# Designing a minibinder for uroporphyrinogen-III C-methyltransferase

The starting design is a 92-residue minibinder that lays its first strand alongside a strand of uroporphyrinogen-III C-methyltransferase from Chitinibacteraceae. All structures and binding changes here are computed, not measured.

Target sequence: MNGISSGLAAAASLGMSLTHRQHCQGVTFVTAHAQDHTEPDWGTLAATGTTLVIYMGMSRIDSLTAALLRHLPTHTPAAIVQWASTPQERRLVSTLAKLAGTSRAPGFGSPGIILVGDAVAEAEVPPIETRIRA

Starting design: QNLSDRLLIIIQGLPSSDEELEELIEAVLEVIEQYYDRKYIEVVREKSKKGEKFLKKLAKRVRNDPKYSKIKEIRFIRDKKGRIVSVEYYSN

The two are predicted to dock like this:
């Protein structure tokens, strides 16, 4: 349940569509990984007008948000979802500028899916009973 | 062009393991399934041999599974060297 396929589950957890006919061109699945020391071209990705679904990004959240902020507004909607579609699911909805900082106190870390783009503005917290064991 | 008629799916930074690659294929297939209402879906990947193989594998899954029968045409877009750089899926 944790991995590449959890990006779509993350959007479902937030009650949002990955695309919006009026505001976005589609979706980008991007893996941020450090093993070969290459970094995605965040400027080019920011320019696509797509919702960014970022895998393996939690260990690099400071650098990737800083890179995206060079090309996207500070208030660009952004979110983190961990353990989507499990009883341990956690969600944080914020802005691109505040995401990394806001994630620290609640202890958000790896693994997590990072979502960035105007479509994230449709994000909502599902009713408390949806993903939680009562 | 007309943004409401196209769904763009971009793949960058392919995972190294076959298991993660299959998970990415499944994620893309779920997006294709959820957004059939678009006139066509374009899947674009970074330029690499692994990316070309990914696009071919994805197209084979769409062609072979009756679940995607609304997709009527699959079109491979190639660069000047003949390498597949994107795939277009038409539902009408």
């Amino acid at each position: 349940m944790n991995g590449i396929s959890s990006g779509l589950a993350a959007a479902a957890s937030l009650g949002m569509s990955l695309t919006h006919r009026q505001h976005c061109q589609g979706v980008t699945f991007v893996t941020a990984h450090a093993q070969d020391h290459t970094e995605p071209d965040w400027g080019t990705l920011a320019a696509t007008g797509t919702t960014l679904v970022i895998y393996m990004g939690m260990s690099r959240i400071d650098s990737l948000t800083a890179a995206l902020l060079r090309h996207l507004p500070t208030h660009t909607p952004a979110a983190i979802v961990q353990w989507a579609s499990t009883p341990q699911e956690r969600r944080l909805v914020s802005t691109l500028a505040k995401l990394a900082g806001t994630s620290r106190a609640p202890g958000f870390g790896s693994p997590g899916i990072i979502l960035v783009g105007d479509a994230v503005a449709e994000a909502e917290v599902p009713p408390i009973e949806t993903r939680i064991r009562a | 062009q007309n943004l409401s008629d196209r769904l763009l799916i971009i793949i960058q930074g392919l995972p190294s393991s076959d298991e993660e690659l299959e998970e990415l294929i499944e994620a893309v297939l779920e997006v294709i399934e959820q957004y059939y209402d678009r006139k066509y879906i374009e899947v674009v990947r970074e330029k690499s041999k692994k990316g070309e193989k990914f696009l071919k594998k994805l197209a084979k899954r769409v062609r072979n599974d009756p679940k995607y029968s609304k997709i009527k045409e699959i079109r491979f877009i190639r660069d000047k060297k003949g390498r597949i750089v994107s795939v277009e899926y038409y539902s009408n």

Binder Leu8, Ile10 and Gln12 form backbone hydrogen bonds along the target's Gln25 to Thr31. The binder's first helix covers target Phe29, and binder Asp37 forms a salt bridge with target Arg21.

## Glutamate in place of Lys60

Binder Lys60, in the second helix, has no steady target contact. Reversing its charge leaves predicted binding about the same, and Lys60 stays. Glutamate makes no contact either, which probably explains the indifference.

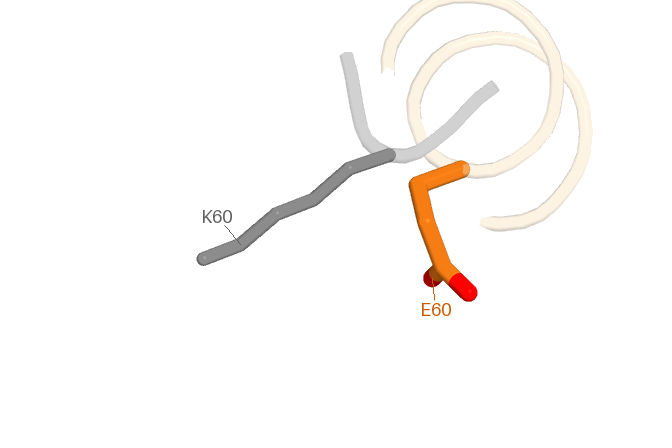
Glutamate in place of Lys60, with the old side chain gray and the new one orange; target residues, blue in close-ups, are too distant to be drawn. Only one of the repeated predictions is pictured each time, with dashes for its possible hydrogen bonds; the text goes by what most predictions agree on, which may be fewer bonds.

## Proline in place of Ser4, aspartate in place of Gln12

Binder Ser4 grazes target Arg21, while Gln12 pairs with the backbone of target Phe29 and Thr31 and rests against Leu45. The modelled interaction hardly changes, so neither substitution is kept. Proline brushes target Gln25, and aspartate preserves the pairing while adding target Val30.

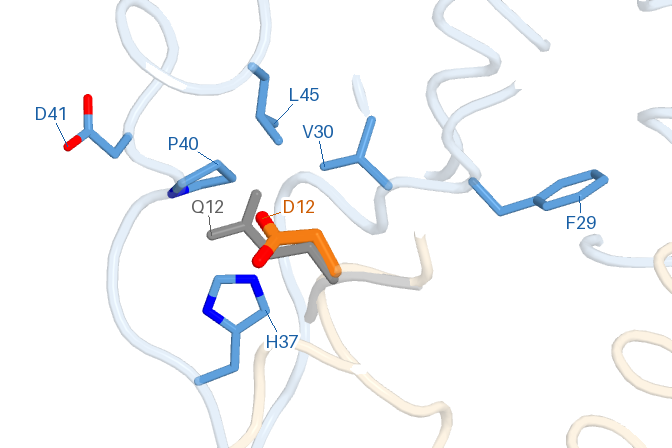
Aspartate in place of Gln12, near target Phe29, Val30 and Leu45.

## Asparagine in place of Gln34

Binder Gln34, in the first helix, has no lasting contact with the target. This substitution is predicted to strengthen binding and is carried forward. Asparagine also lacks steady contacts, but binder Arg38 gains a hydrogen bond to the backbone of target Cys24. The shorter side chain may let the neighbouring loop settle.

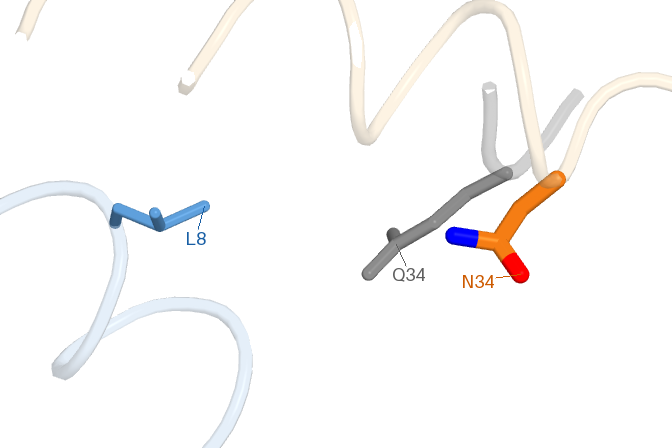
Asparagine in place of Gln34, with target Leu8.

## Phenylalanine in place of Leu7

Binder Leu7, on the pairing strand, touches target Thr19 and Gly26. The modelled interaction gets stronger, and phenylalanine joins the best design so far. Its ring lies along target Cys24, Gln25, Gly26 and Val27, where a broad, flat side chain plausibly covers more surface.

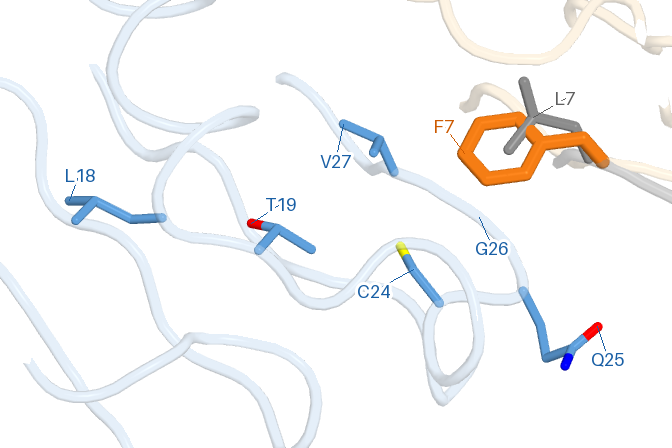
Phenylalanine in place of Leu7, beside target Thr19 and Cys24 through Val27.

## Alanine in place of Gly13, valine in place of Ser16

Both binder residues sit in a loop, where the Gly13 backbone hydrogen-bonds to target Tyr55 and Ser16 skims target Gln35. Together the substitutions are predicted to weaken binding and are dropped. Alanine bonds to target Thr31 instead, valine finds no partner, and binder Gln12 loses its Thr31 pairing. The loop may need glycine's flexibility, though either change could be responsible.

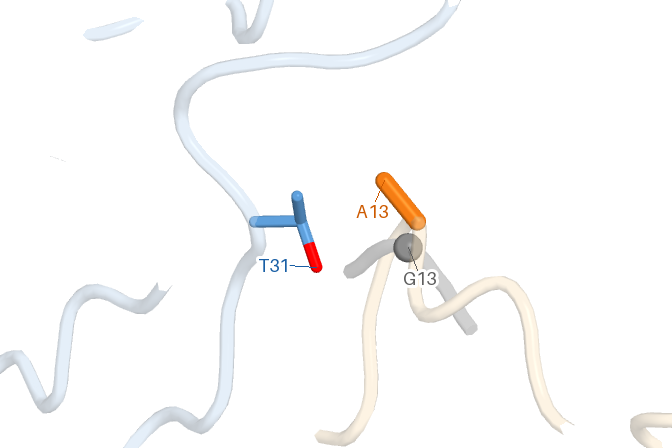
Alanine in place of Gly13, next to target Thr31.

## Serine in place of Glu30

Binder Glu30, in the first helix, leans on target Ser13. Predicted binding is essentially unchanged, and glutamate remains. Serine only grazes target Ala9 and Ser13, suggesting that the long acidic side chain contributes little.

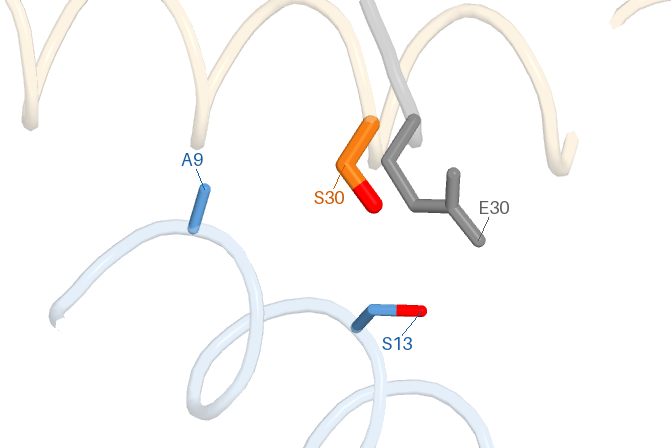
Serine in place of Glu30, near target Ala9 and Ser13.

## Phenylalanine in place of Val28

Binder Val28 packs against target Phe29 from the first helix. With this variant the modelled interaction gets weaker, so valine stays. The new ring still meets Phe29, but binder Ile11 loses that contact and binder Phe7 leaves target Cys24 and Gln25. The extra bulk probably crowds an already filled space.

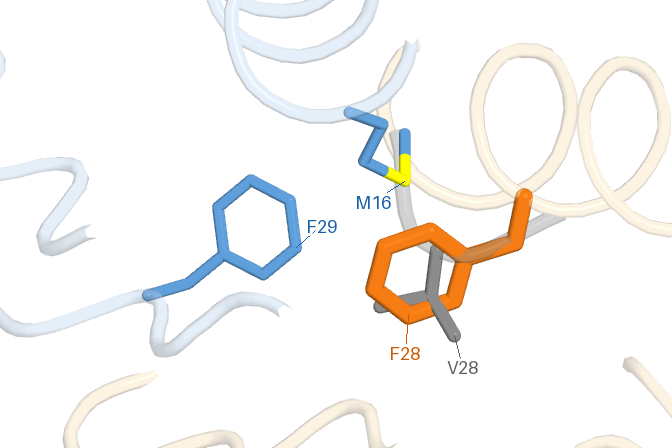
Phenylalanine in place of Val28, with target Met16 and Phe29.

## Phenylalanine in place of Ile10

Binder Ile10 pairs with the backbone of target Val27 and Phe29, its side chain against Thr28 and Thr48. The substitution is predicted to weaken binding and is set aside. The pairing survives, but the ring trades target Thr48 for Leu45. Compact, branched isoleucine likely fits better between the threonines.

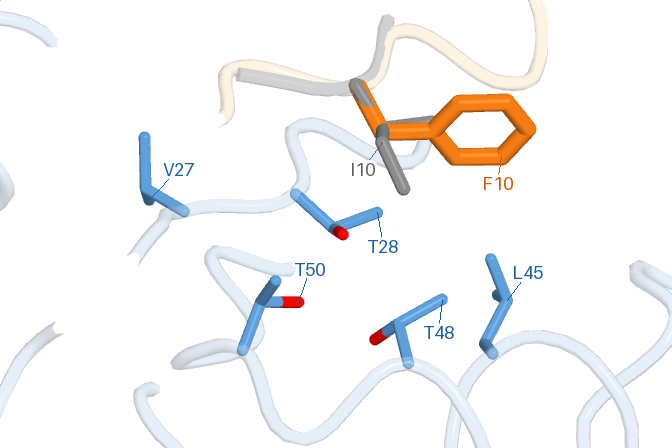
Phenylalanine in place of Ile10, among target Thr28, Leu45 and Thr48.

## Serine in place of Gln12, valine in place of Ile84

Binder Gln12 pairs with target Phe29 and Thr31 and touches Val30 and Leu45; Ile84, in a loop, has no steady target contact. The modelled interaction gets stronger, and both substitutions are carried forward. Serine retains only Phe29 and Val30, valine stays off the interface, and binder Leu24 gains target Tyr55. These contacts do not clearly explain the gain, and neither substitution can be credited alone.

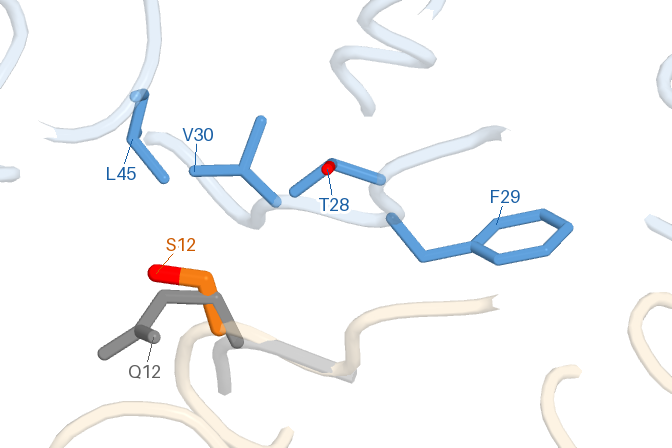
Serine in place of Gln12, near target Phe29, Val30 and Leu45.

## Histidine in place of Arg38

From its loop, binder Arg38 hydrogen-bonds to the backbone of target Arg21 and Cys24. Predicted binding weakens, and arginine is retained. Histidine makes no steady contact, probably because it lacks arginine's reach toward those backbone groups.

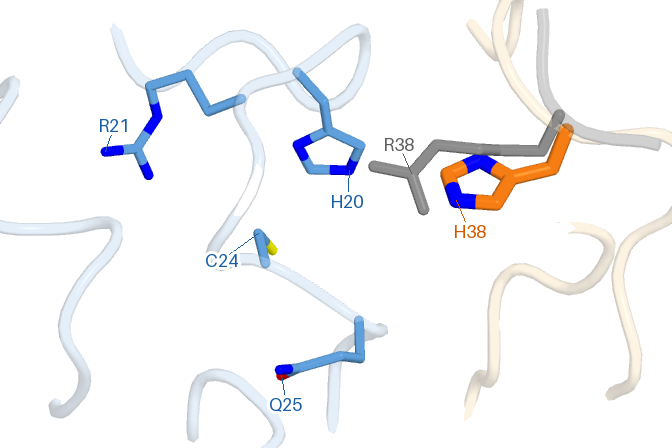
Histidine in place of Arg38, near target Arg21 and Cys24.

## Valine in place of Glu30

In the best design so far, binder Glu30 touches target Ala9. The modelled interaction holds about level, so valine is not adopted. It contacts target Ala9, Ala12 and Ser13, yet the broader packing brings no clear benefit. As with serine, the position appears tolerant.

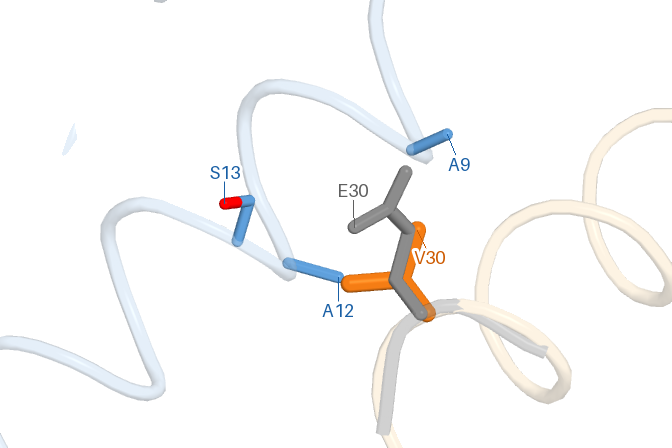
Valine in place of Glu30, against target Ala9, Ala12 and Ser13.

## Alanine in place of Ser12

Binder Ser12 pairs with target Phe29 and touches Val30. Removing its hydroxyl is predicted to weaken binding, and serine stays. Alanine restores the contacts with target Thr31 and Leu45, but binder Phe7, Leu24 and Glu30 each lose a partner. Since glutamine, aspartate and serine are all accommodated, polarity may matter here, although no side-chain hydrogen bond confirms it.

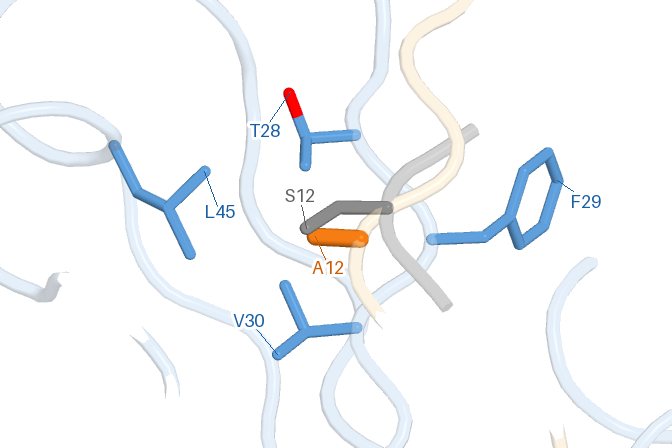
Alanine in place of Ser12, near target Phe29, Val30 and Leu45.

## Leucine in place of Glu23

Binder Glu23, in the first helix, lies against target Ile4, Ser6 and Leu8. The modelled interaction gets weaker, and the variant is dropped. Leucine holds only Ile4, while binder Leu24 and Ala27 also lose target Leu8. Glutamate's length and polar tip may better suit this serine-rich stretch.

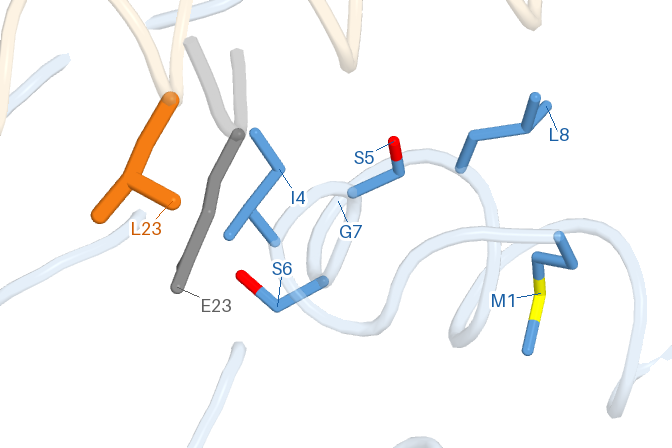
Leucine in place of Glu23, beside target Ile4, Ser6 and Leu8.

## Serine in place of Asp37

Binder Asp37 forms the salt bridge with target Arg21. This change is predicted to weaken binding, so aspartate remains. Serine has no steady contact, and binder Asn34 and Tyr35 lose Arg21 too. The negative charge likely holds that arginine in position for its neighbours.

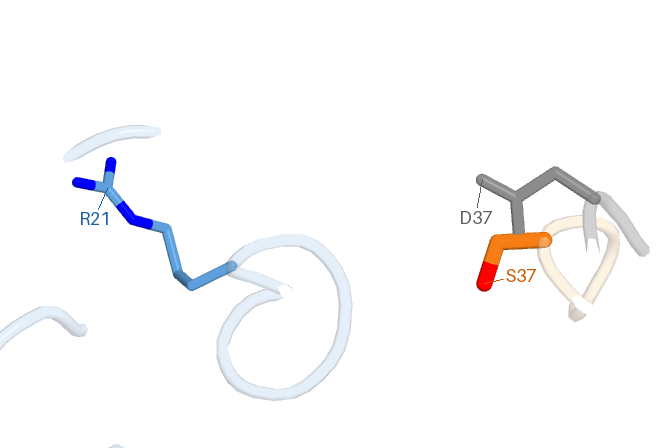
Serine in place of Asp37, with target Arg21.

## Methionine in place of Glu20

Binder Glu20, in the first helix, touches target Gly3 and Ile4 and hydrogen-bonds to the Ile4 backbone. Predicted binding barely moves, and glutamate is kept. Methionine instead reaches target Leu8, Tyr55 and Met56, so hydrophobic packing may offset the lost hydrogen bond.

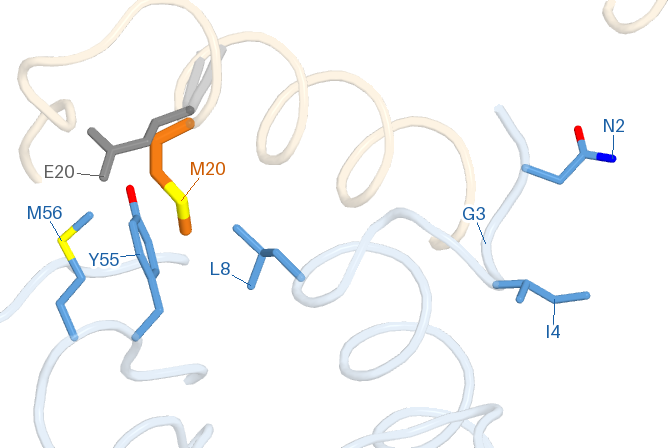
Methionine in place of Glu20, among target Ile4, Leu8, Tyr55 and Met56.

## Serine in place of Leu8

Binder Leu8 pairs through its backbone with target Gln25 and Val27. The modelled interaction gets weaker, and leucine stays. Serine keeps the same pairing, so the contacts do not explain the loss; leucine may help support the binder's strand.

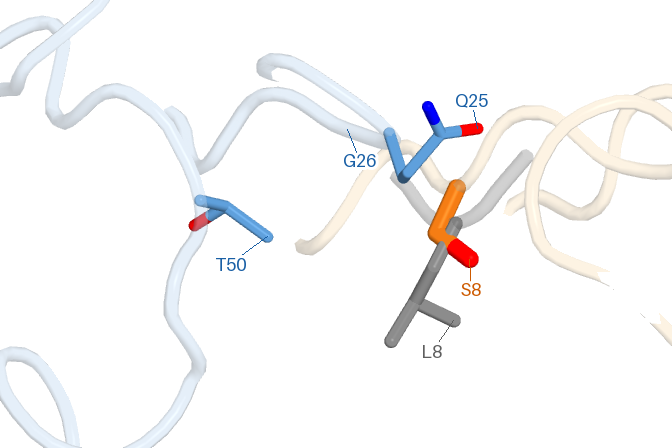
Serine in place of Leu8, near target Gln25, Gly26 and Thr50.

## What this target wants from a binder

The best design overall carries Phe7, Ser12, Asn34 and Val84. It is predicted to bind far more strongly than the starting design, with a confidently modelled interface.

Final design: QNLSDRFLIIISGLPSSDEELEELIEAVLEVIENYYDRKYIEVVREKSKKGEKFLKKLAKRVRNDPKYSKIKEIRFIRDKKGRVVSVEYYSN

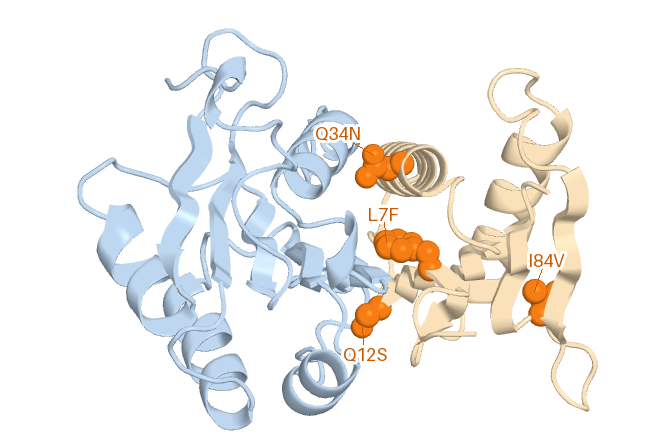
The final complex, with the target pale blue, the binder pale orange and side chains that differ from the start as orange spheres.

The predictions favor a binder strand paired with target Gln25 through Phe29, with an aromatic ring at binder position 7, leucine at 8, isoleucine at 10 and perhaps a small polar residue at 12. Binder Ile9, Ile11, Leu24, Ala27, Val28 and Val31 form a hydrophobic cluster around target Phe29.

Around target Arg21, the predictions favor binder Asn34, an acidic residue at 37 and arginine's long reach at 38. Binder Glu23 suits the target's N-terminal stretch, while binder positions 20, 30 and 60 tolerate the changes tried.

The models argue against aromatic bulk at binder positions 10 and 28, serine at 8 or 37, alanine at 12, leucine at 23, histidine at 38, and alanine at 13 combined with valine at 16. Added contacts alone do not guarantee stronger predicted binding.